# A minibinder for nucleoside 2-deoxyribosyltransferase

The binder covers a patch of short helices and loops on nucleoside 2-deoxyribosyltransferase from Chloroflexota, where aromatic side chains lie among charged ones and exposed backbone. All structures and effects described here are model predictions, untested by experiment.

Target: MSRIYIAGPLFNTHERWYLERIAEALEGAGHTTFLPHRDAGLVDFTAPGAQARIFRDDIAALDACDRCVALLTGADQDSGTSAELGYMFARGVPCFGLSDDFRYLNNMIWGICGEGGRIAKDIPGLLELLRMDAGDAG

Starting binder, 88 residues: SKIIKEIKKAFEKEAEKLKDGQYMEIEEDPENENVLFVDLNGLEILIYVTRDGDEVNVNVMVDGQPDADILEVGRRLQKEIKKVVAQN

The predicted pose of the binder on its target:
Amino acid sequence: MSRIYIAGPLFNTHERWYLERIAEALEGAGHTTFLPHRDAGLVDFTAPGAQARIFRDDIAALDACDRCVALLTGADQDSGTSAELGYMFARGVPCFGLSDDFRYLNNMIWGICGEGGRIAKDIPGLLELLRMDAGDAG
Amino acid sequence: SKIIKEIKKAFEKEAEKLKDGQYMEIEEDPENENVLFVDLNGLEILIYVTRDGDEVNVNVMVDGQPDADILEVGRRLQKEIKKVVAQN
Repeated sequence: MSRIYIAGPLFNTHERWYLERIAEALEGAGHTTFLPHRDAGLVDFTAPGAQARIFRDDIAALDACDRCVALLTGADQDSGTSAELGYMFARGVPCFGLSDDFRYLNNMIWGICGEGGRIAKDIPGLLELLRMDAGDAG
Repeated sequence: SKIIKEIKKAFEKEAEKLKDGQYMEIEEDPENENVLFVDLNGLEILIYVTRDGDEVNVNVMVDGQPDADILEVGRRLQKEIKKVVAQN
């Protein structure tokens, strides 16, 4: 039973495209995923209490997942993605990262992602890390 | 997609009603025809349309802390989204 929360910056076109490709690959490998911009539903952001409700819905989605995969592009990691990784790490959830350049990766994020051992450079590498993690549990 | 283009047209009409000093930037996603991105005075709005058979679903993500004036514009945008979805 592997339900994967996909964390990453949603307001940038190239990263959003890559997040969608990640979701496709994970589901093709037999996992289920939560991808926020695909799965969050229609929110009335103008209603009283909307901010708090959005936060609580985000936490509920994170709580429903038993793994986290984060897109860690760029020299400055996305603050929302970083917060979600910290939350999932504190829950004891295995966290995986996808990054094409480790040189500028924040040390806390590196540590959360298995002290670098759960960070892949591309989607095939990510799938292999997930396969190895599931097989070790078996 | 047709729905994204209809939403975009509705939002462009709402942008014509903005007060001086307000702005709304509306962009289609060149990599995903089912996505519309809107920057309303710093409030970021991401609209994602999905289909499940004949059923159309619209997801809306927001980031930002709008003031009362921007919330009023947001209310008009929310109504336009609902109108377009109901027509499709």

Each design mutates the template, meaning the best binder so far, and is compared with it. Mutations are always in the binder, and target residues are marked as such.

## Around target F45 and T46

L43, on the binder's third strand, rests against target F45. If L43→M were adopted, would it be worth keeping for binding?

Result: Not especially; predicted binding barely changes, and the template stays. Methionine touches the same ring, so one greasy chain seems to substitute for another.

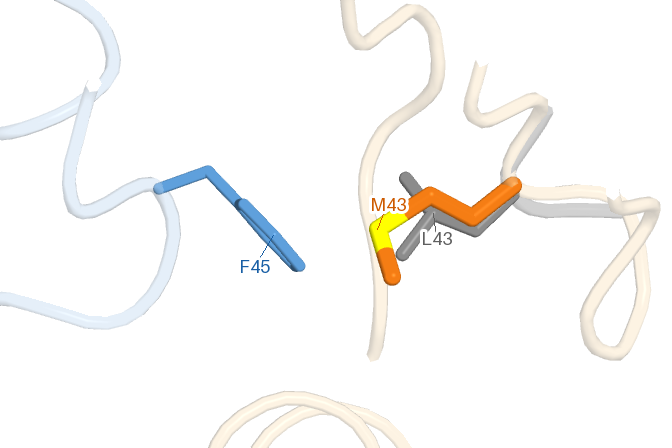
L43→M beside target F45, with the old side chain gray, the new one orange and target residues blue. Only one of the repeated predictions is pictured each time, with dashes for its possible hydrogen bonds; only those that persist from model to model count as bonds in the text.

F37, on the second strand, touches target F11, and L43 touches target F45. R75, on the second helix, meets target T46 and hydrogen-bonds to its backbone. How would you rate F37→M + L43→Q + R75→P?

Result: Very harmful, most likely. Predicted binding falls far below the template's, and the binder cannot be placed reliably. Proline may disrupt the helix and glutamine is a polar partner for a ring, but neither can be singled out.

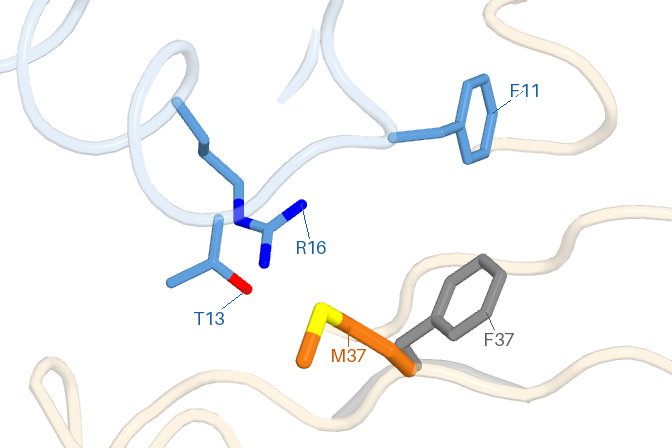
F37→M near target F11, T13 and R16, with the variant overlaid on the earlier design's pose.

With R75's hydrogen bond to target T46 in mind, is R75→E alone predicted to bind more strongly or more weakly than the template?

Result: Neither; it is about on par and is not kept. Glutamate touches target T46 without that bond, while binder V58 gains a backbone hydrogen bond with target L42. Arginine's charge appears dispensable.

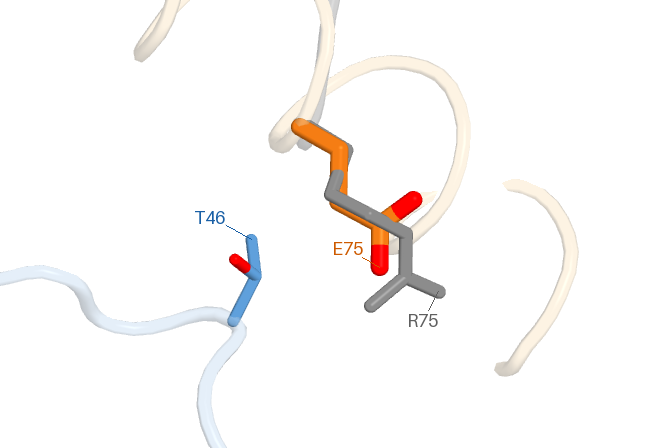
R75→E beside target T46.

G74, in the same helix, only grazes target F45 and T46. Does G74→K reduce predicted binding?

Result: Yes, it reduces it, and the modelled position of the binder becomes uncertain. Glycine has no side chain, so this spot may lack room for a long, charged one.

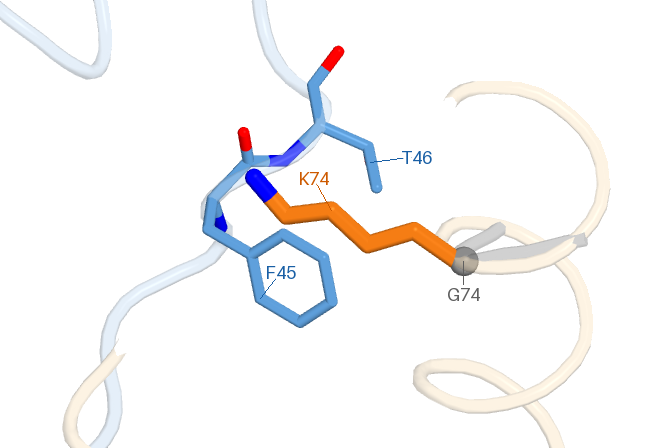
G74→K near target F45 and T46, with the variant overlaid on the earlier design's pose.

L43 still lies against target F45. Would ordering L43→F be expected to give you a better binder?

Result: Yes, a better one by prediction, and it becomes the template. Phenylalanine keeps the contact with target F45, and binder M61 now reaches target L10. A ring may fit that aromatic neighbour more snugly than leucine or methionine does.

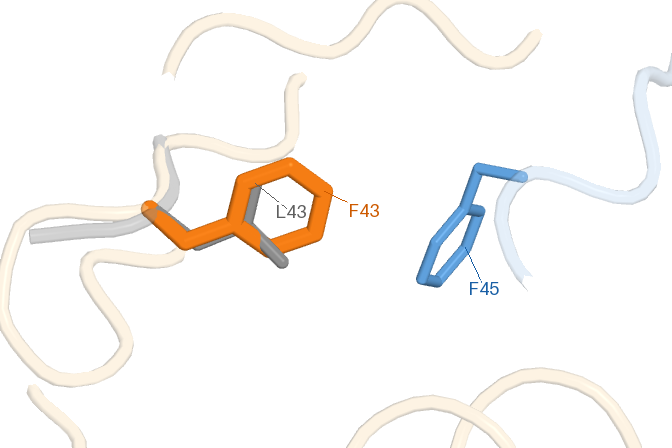
L43→F beside target F45.

## The fourth strand and the polar rim

V58, on the fourth strand, forms a backbone hydrogen bond with target L42. Would V58→A be worth adopting?

Result: No, predicted binding declines. The bond survives and binder M61 picks up target A40, so the contacts do not explain the loss. Valine favours a strand more than alanine does and may hold this edge in shape.

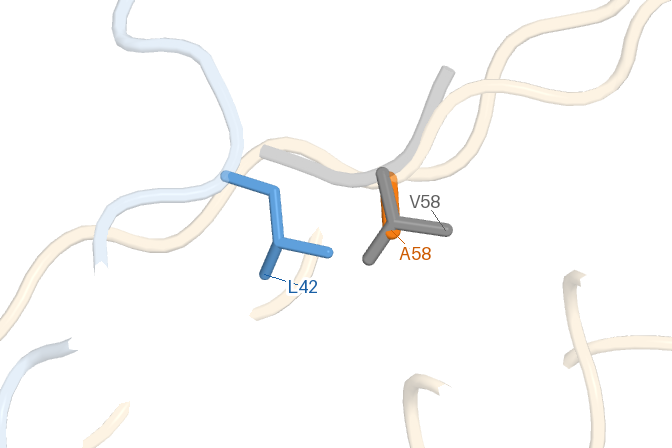
V58→A beside target L42.

V60 pairs its backbone with target G41 and nestles against target L42, V43 and F45. How would you rate V60→W?

Result: Harmful to predicted binding, most likely. Tryptophan retains those contacts and hydrogen-bonds to the backbone of target V43, while binder Q78 switches its bond from that backbone to target D44. The large ring may crowd a space better suited to valine.

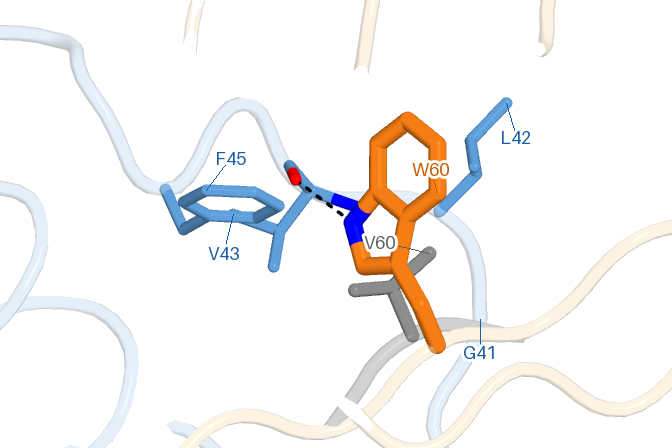
V60→W among target G41, L42, V43 and F45.

In a binder loop, D29 forms a salt bridge with target R16 and N32 hydrogen-bonds to target E20. On the third strand, E44 touches target F11. Is D29→Q + N32→H + E44→W predicted to be stronger or weaker than the template?

Result: Much weaker. Q29 hydrogen-bonds to target T13 and R16, H32 still bonds to target E20, and W44 touches target F11. Losing the salt bridge is a plausible cause, though no design tests it separately.

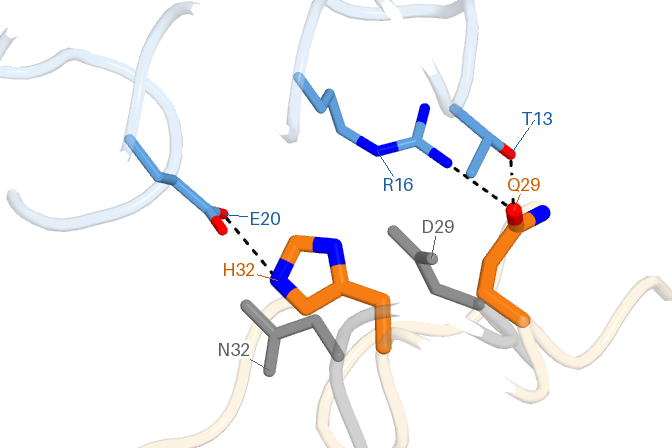
N32→H and D29→Q near target T13, R16 and E20.

V58 still pairs its backbone with target L42. Does V58→Y reduce predicted binding?

Result: Yes, it reduces it. Tyrosine finds no stable partner on the target, and binder N59 and V60 lose their hydrogen bonds to target G41, though N59 gains one to target A40. With alanine also worse, valine's compact, branched shape seems to suit this strand.

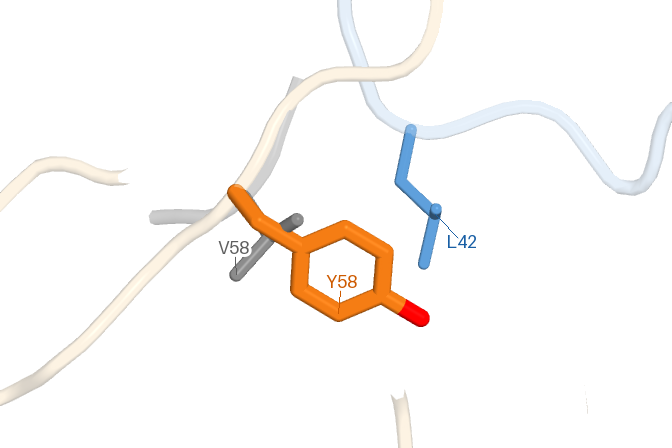
V58→Y beside target L42.

## The target loop from R38 to T46

F37 and the loop residue D63 both touch target F11. Q78, on the second helix, lies against target D44 and F45 and hydrogen-bonds to the backbone of target V43. Would ordering F37→Y + D63→F + Q78→H give you a better binder?

Result: No, an equivalent one by prediction, so the template stays. Y37 and F63 both meet target F11, and H78 keeps its neighbours but loses the bond. Binder N59 and M61 add contacts around target D39 and A40. Gains and losses may cancel.

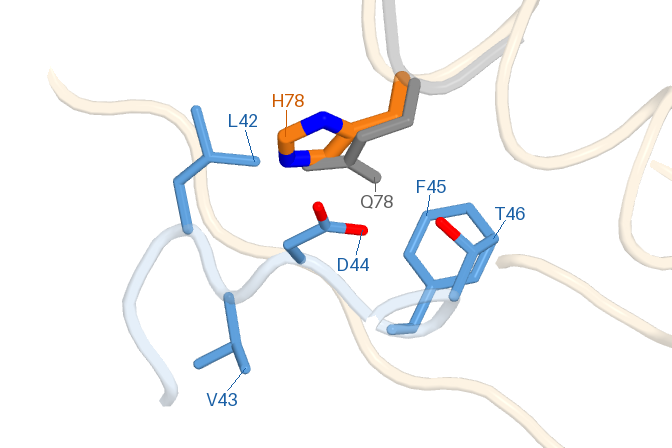
Q78→H beside the target loop from L42 to T46.

N59 lies against target R38 and G41 and hydrogen-bonds to the backbone of both. Would N59→L be worth adopting?

Result: Not especially; predicted binding barely changes. Leucine touches target G41 but cannot make those side-chain bonds. Binder V60 shifts its backbone pairing from target G41 to L42, and binder M61 trades target L10 and H37 for A40 and I54. This rearrangement may compensate.

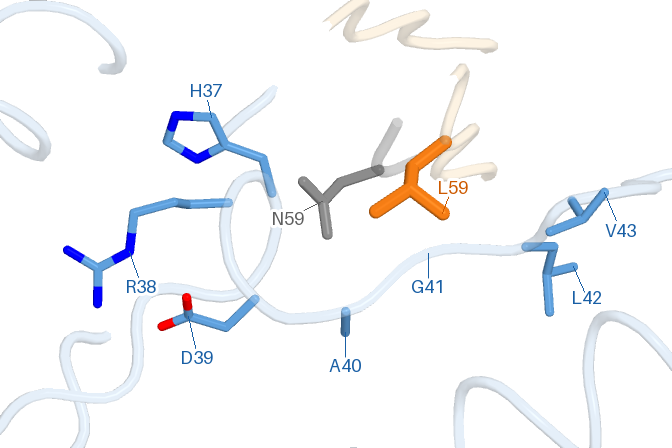
N59→L beside the target stretch from H37 to V43.

Q78 still touches target D44 and F45 and bonds to the backbone of target V43. How would you rate Q78→L?

Result: Neutral for predicted binding, most likely, and it is not kept. Leucine holds the contacts with target D44 and F45 without the bond, while binder M61 swaps target L10 for A40. As with histidine, the bond seems replaceable.

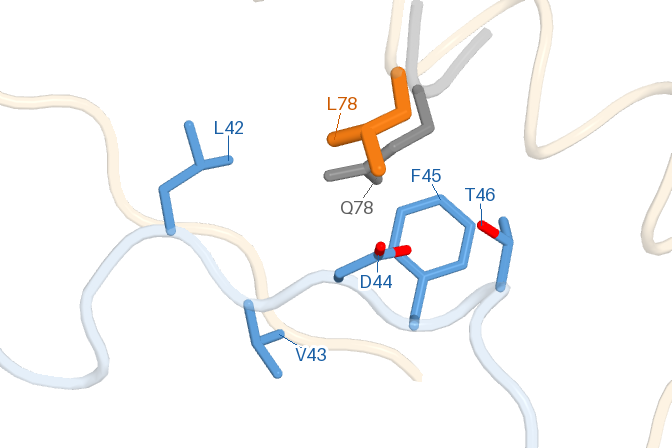
Q78→L beside the target loop from L42 to T46.

Starting from that same glutamine, is Q78→M predicted to be stronger or weaker than the template?

Result: Stronger, and it becomes the template. Methionine touches target D44 and F45 just as leucine does, so the contacts alone do not explain the difference. Its unbranched, flexible chain may settle against the ring more closely.

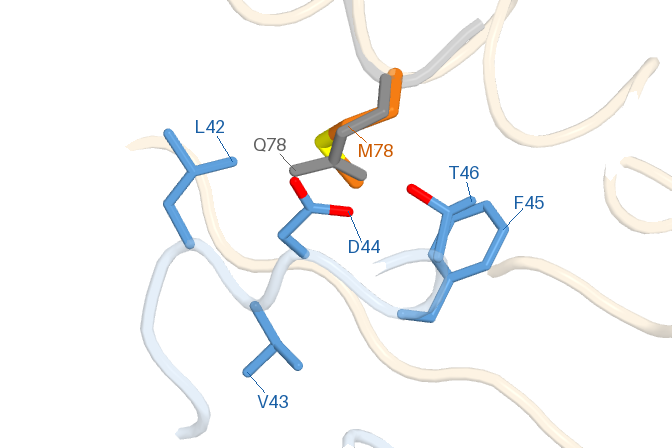
Q78→M beside the target loop from L42 to T46.

## The sheet face

F37 touches target F11, while I45, on the third strand, touches target F45. V60 also meets target F45 and pairs its backbone with target G41. Does F37→M + I45→M + V60→K reduce predicted binding?

Result: Yes, it reduces it. M37 touches target R16 instead of F11, and M45 stays with target F45. K60 keeps its contacts, reaches target L42 and, like tryptophan earlier, bonds to the backbone of target V43. A long, charged chain may fit poorly here, but the other mutations could share the blame.

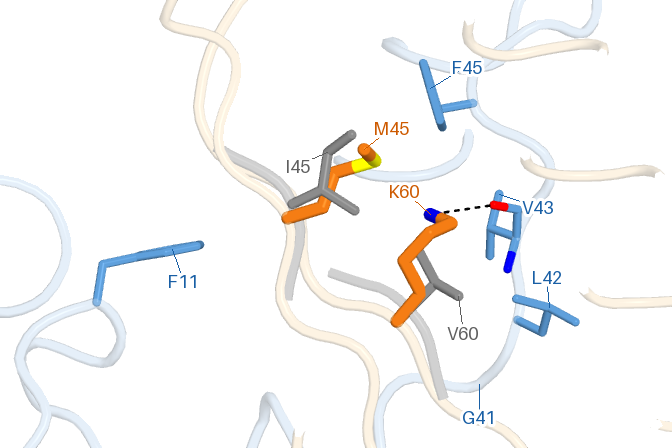
V60→K and I45→M near target F11, G41, L42, V43 and F45.

T50, on the third strand, rests against target R38. Would ordering T50→E be expected to give you a better binder?

Result: No, a worse one by prediction. Despite their opposite charges, glutamate only brushes target R38 and forms no salt bridge. Binder V60 gains a contact with target L42, but the new acid may be unfavourable so near target D39.

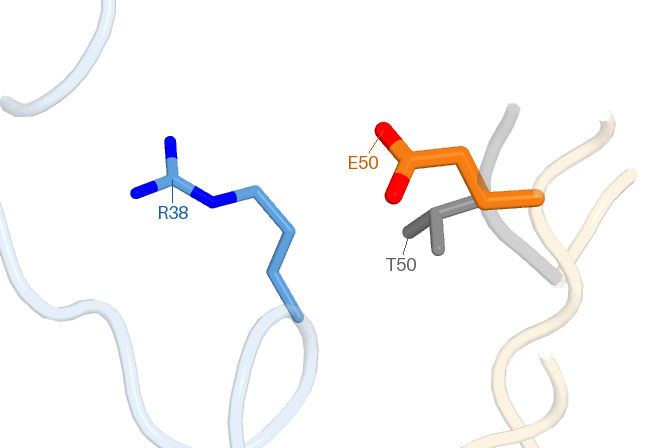
T50→E beside target R38.

V35, on the second strand, touches target R16. N59 bonds to the backbone of target R38 and G41, and V62, in the loop after the fourth strand, touches target F45. Would V35→I + N59→S + V62→F be worth adopting?

Result: Yes, predicted binding improves, and all three enter the template. I35 only skims target R16, E20 and H37. S59 keeps the backbone bonds and adds one to target A40, while F62 spans target F45, Q51 and I54. Binder P66 also meets target F45, although binder V60 leaves it and binder L46 leaves target H37. Serine's close fit and the ring's wider reach could each help; their shares are unknown.

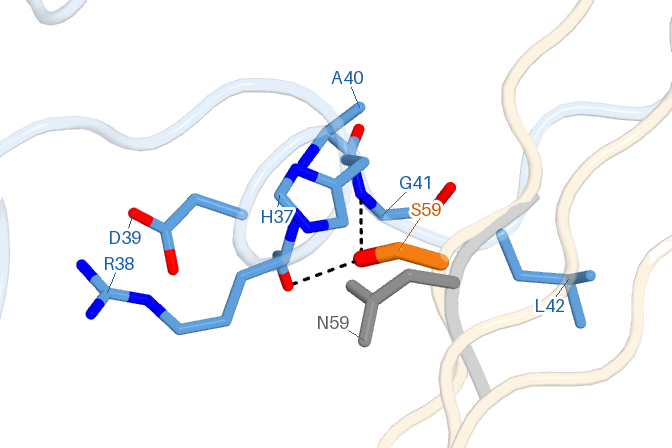
N59→S beside the target stretch from H37 to L42.

## The flanking loops and their neighbours

E31 touches target W17, and G64, in another loop, has only a glancing contact with target Q51. How would you rate E31→F + G64→Q?

Result: Beneficial to predicted binding, most likely, and both join the template. F31 lies across target T13, H14 and W17, whereas Q64 still hardly reaches target Q51. A ring against this aromatic patch is the likelier explanation, though it is never tested alone.

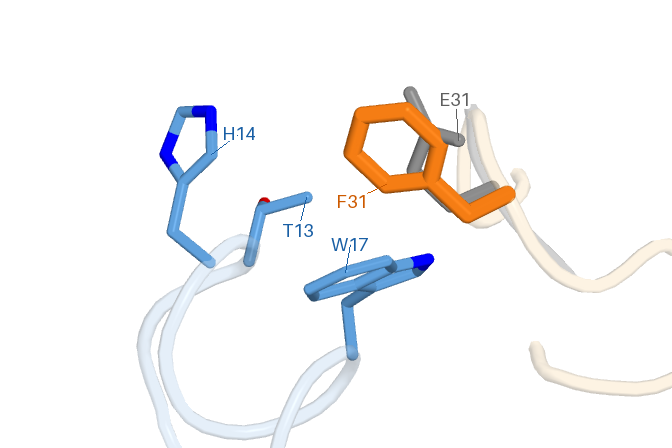
E31→F beside target T13, H14 and W17.

F43 touches target F45, the loop residue P66 touches target F45 and Q51, and R75 touches target T46. Is F43→R + P66→I + R75→H predicted to be stronger or weaker than the template?

Result: Neither; it is about on par and is not kept. R43 has no lasting target contact, while I66 and H75 keep their predecessors' partners. Binder V60 regains target F45 as binder L71 loses it, and binder F62 loses target I54. The ring at 43, helpful earlier, is apparently not essential in this combination.

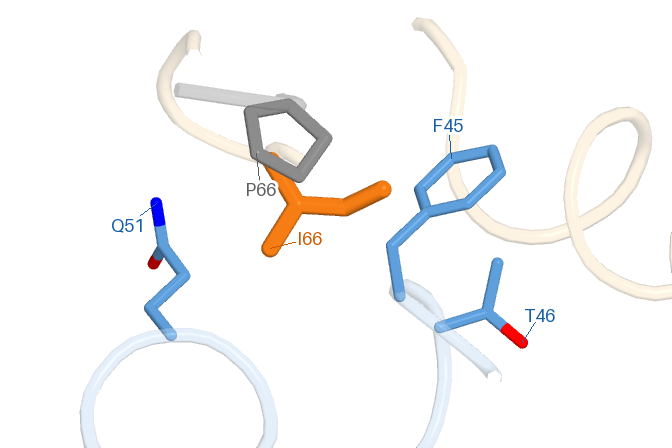
P66→I near target F45, T46 and Q51.

In the present template, T50 makes no consistent contact with the target. Does T50→K reduce predicted binding?

Result: No, predicted binding holds, and the template stays. Lysine just grazes target D39, without a salt bridge, and contacts shift a little along the fourth strand. This peripheral position may tolerate a base better than an acid, although the two are tested on different templates.

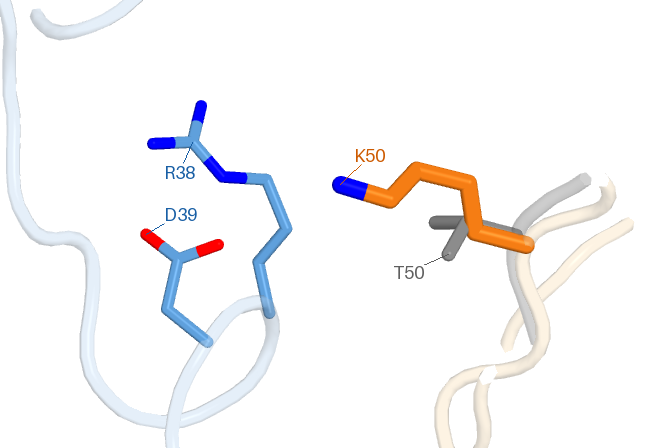
T50→K near target R38 and D39.

## What this target wants

The best design carries E31→F + V35→I + L43→F + N59→S + V62→F + G64→Q + Q78→M. It is predicted to bind far better than the starting binder, with a confidently modelled interface.

Final binder: SKIIKEIKKAFEKEAEKLKDGQYMEIEEDPFNENILFVDLNGFEILIYVTRDGDEVNVSVMFDQQPDADILEVGRRLMKEIKKVVAQN

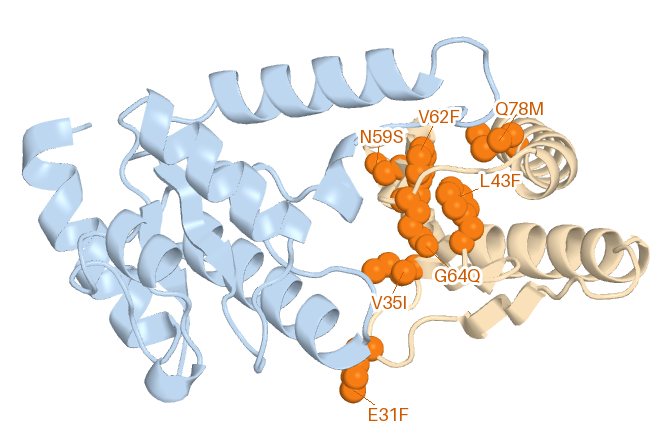
The final complex, with the target pale blue, the binder pale orange and side chains that differ from the start as orange spheres.

The predictions favor nonpolar side chains around target F45, supplied by binder F43, I45, F62, P66, L71 and M78. Of these, F43 and M78 each help as single mutations. Along the target loop from R38 to L42, they favor backbone pairing through compact valines at binder 58 and 60, with a small hydrogen-bonding serine at 59 in the best design.

Binder L46, Y48 and M61, present throughout, provide nonpolar and aromatic cover for target L10, F11 and P36 to R38. At the rim, the favored design sets a ring at binder 31 against target H14 and W17, an acid at 29 against target R16, and a hydrogen-bond donor at 32 against target E20. Binder Q65 also hydrogen-bonds to target Q51, and binder K82 forms a salt bridge with target D44.

The predictions argue against alanine or tyrosine at binder 58, tryptophan at 60, lysine at 74 and glutamate at 50. Lysine at 60, proline at 75 and loss of the acid at 29 are suspect too, though each is seen only alongside other mutations. Overall, they favor a close fit over added bulk or an extra hydrogen bond.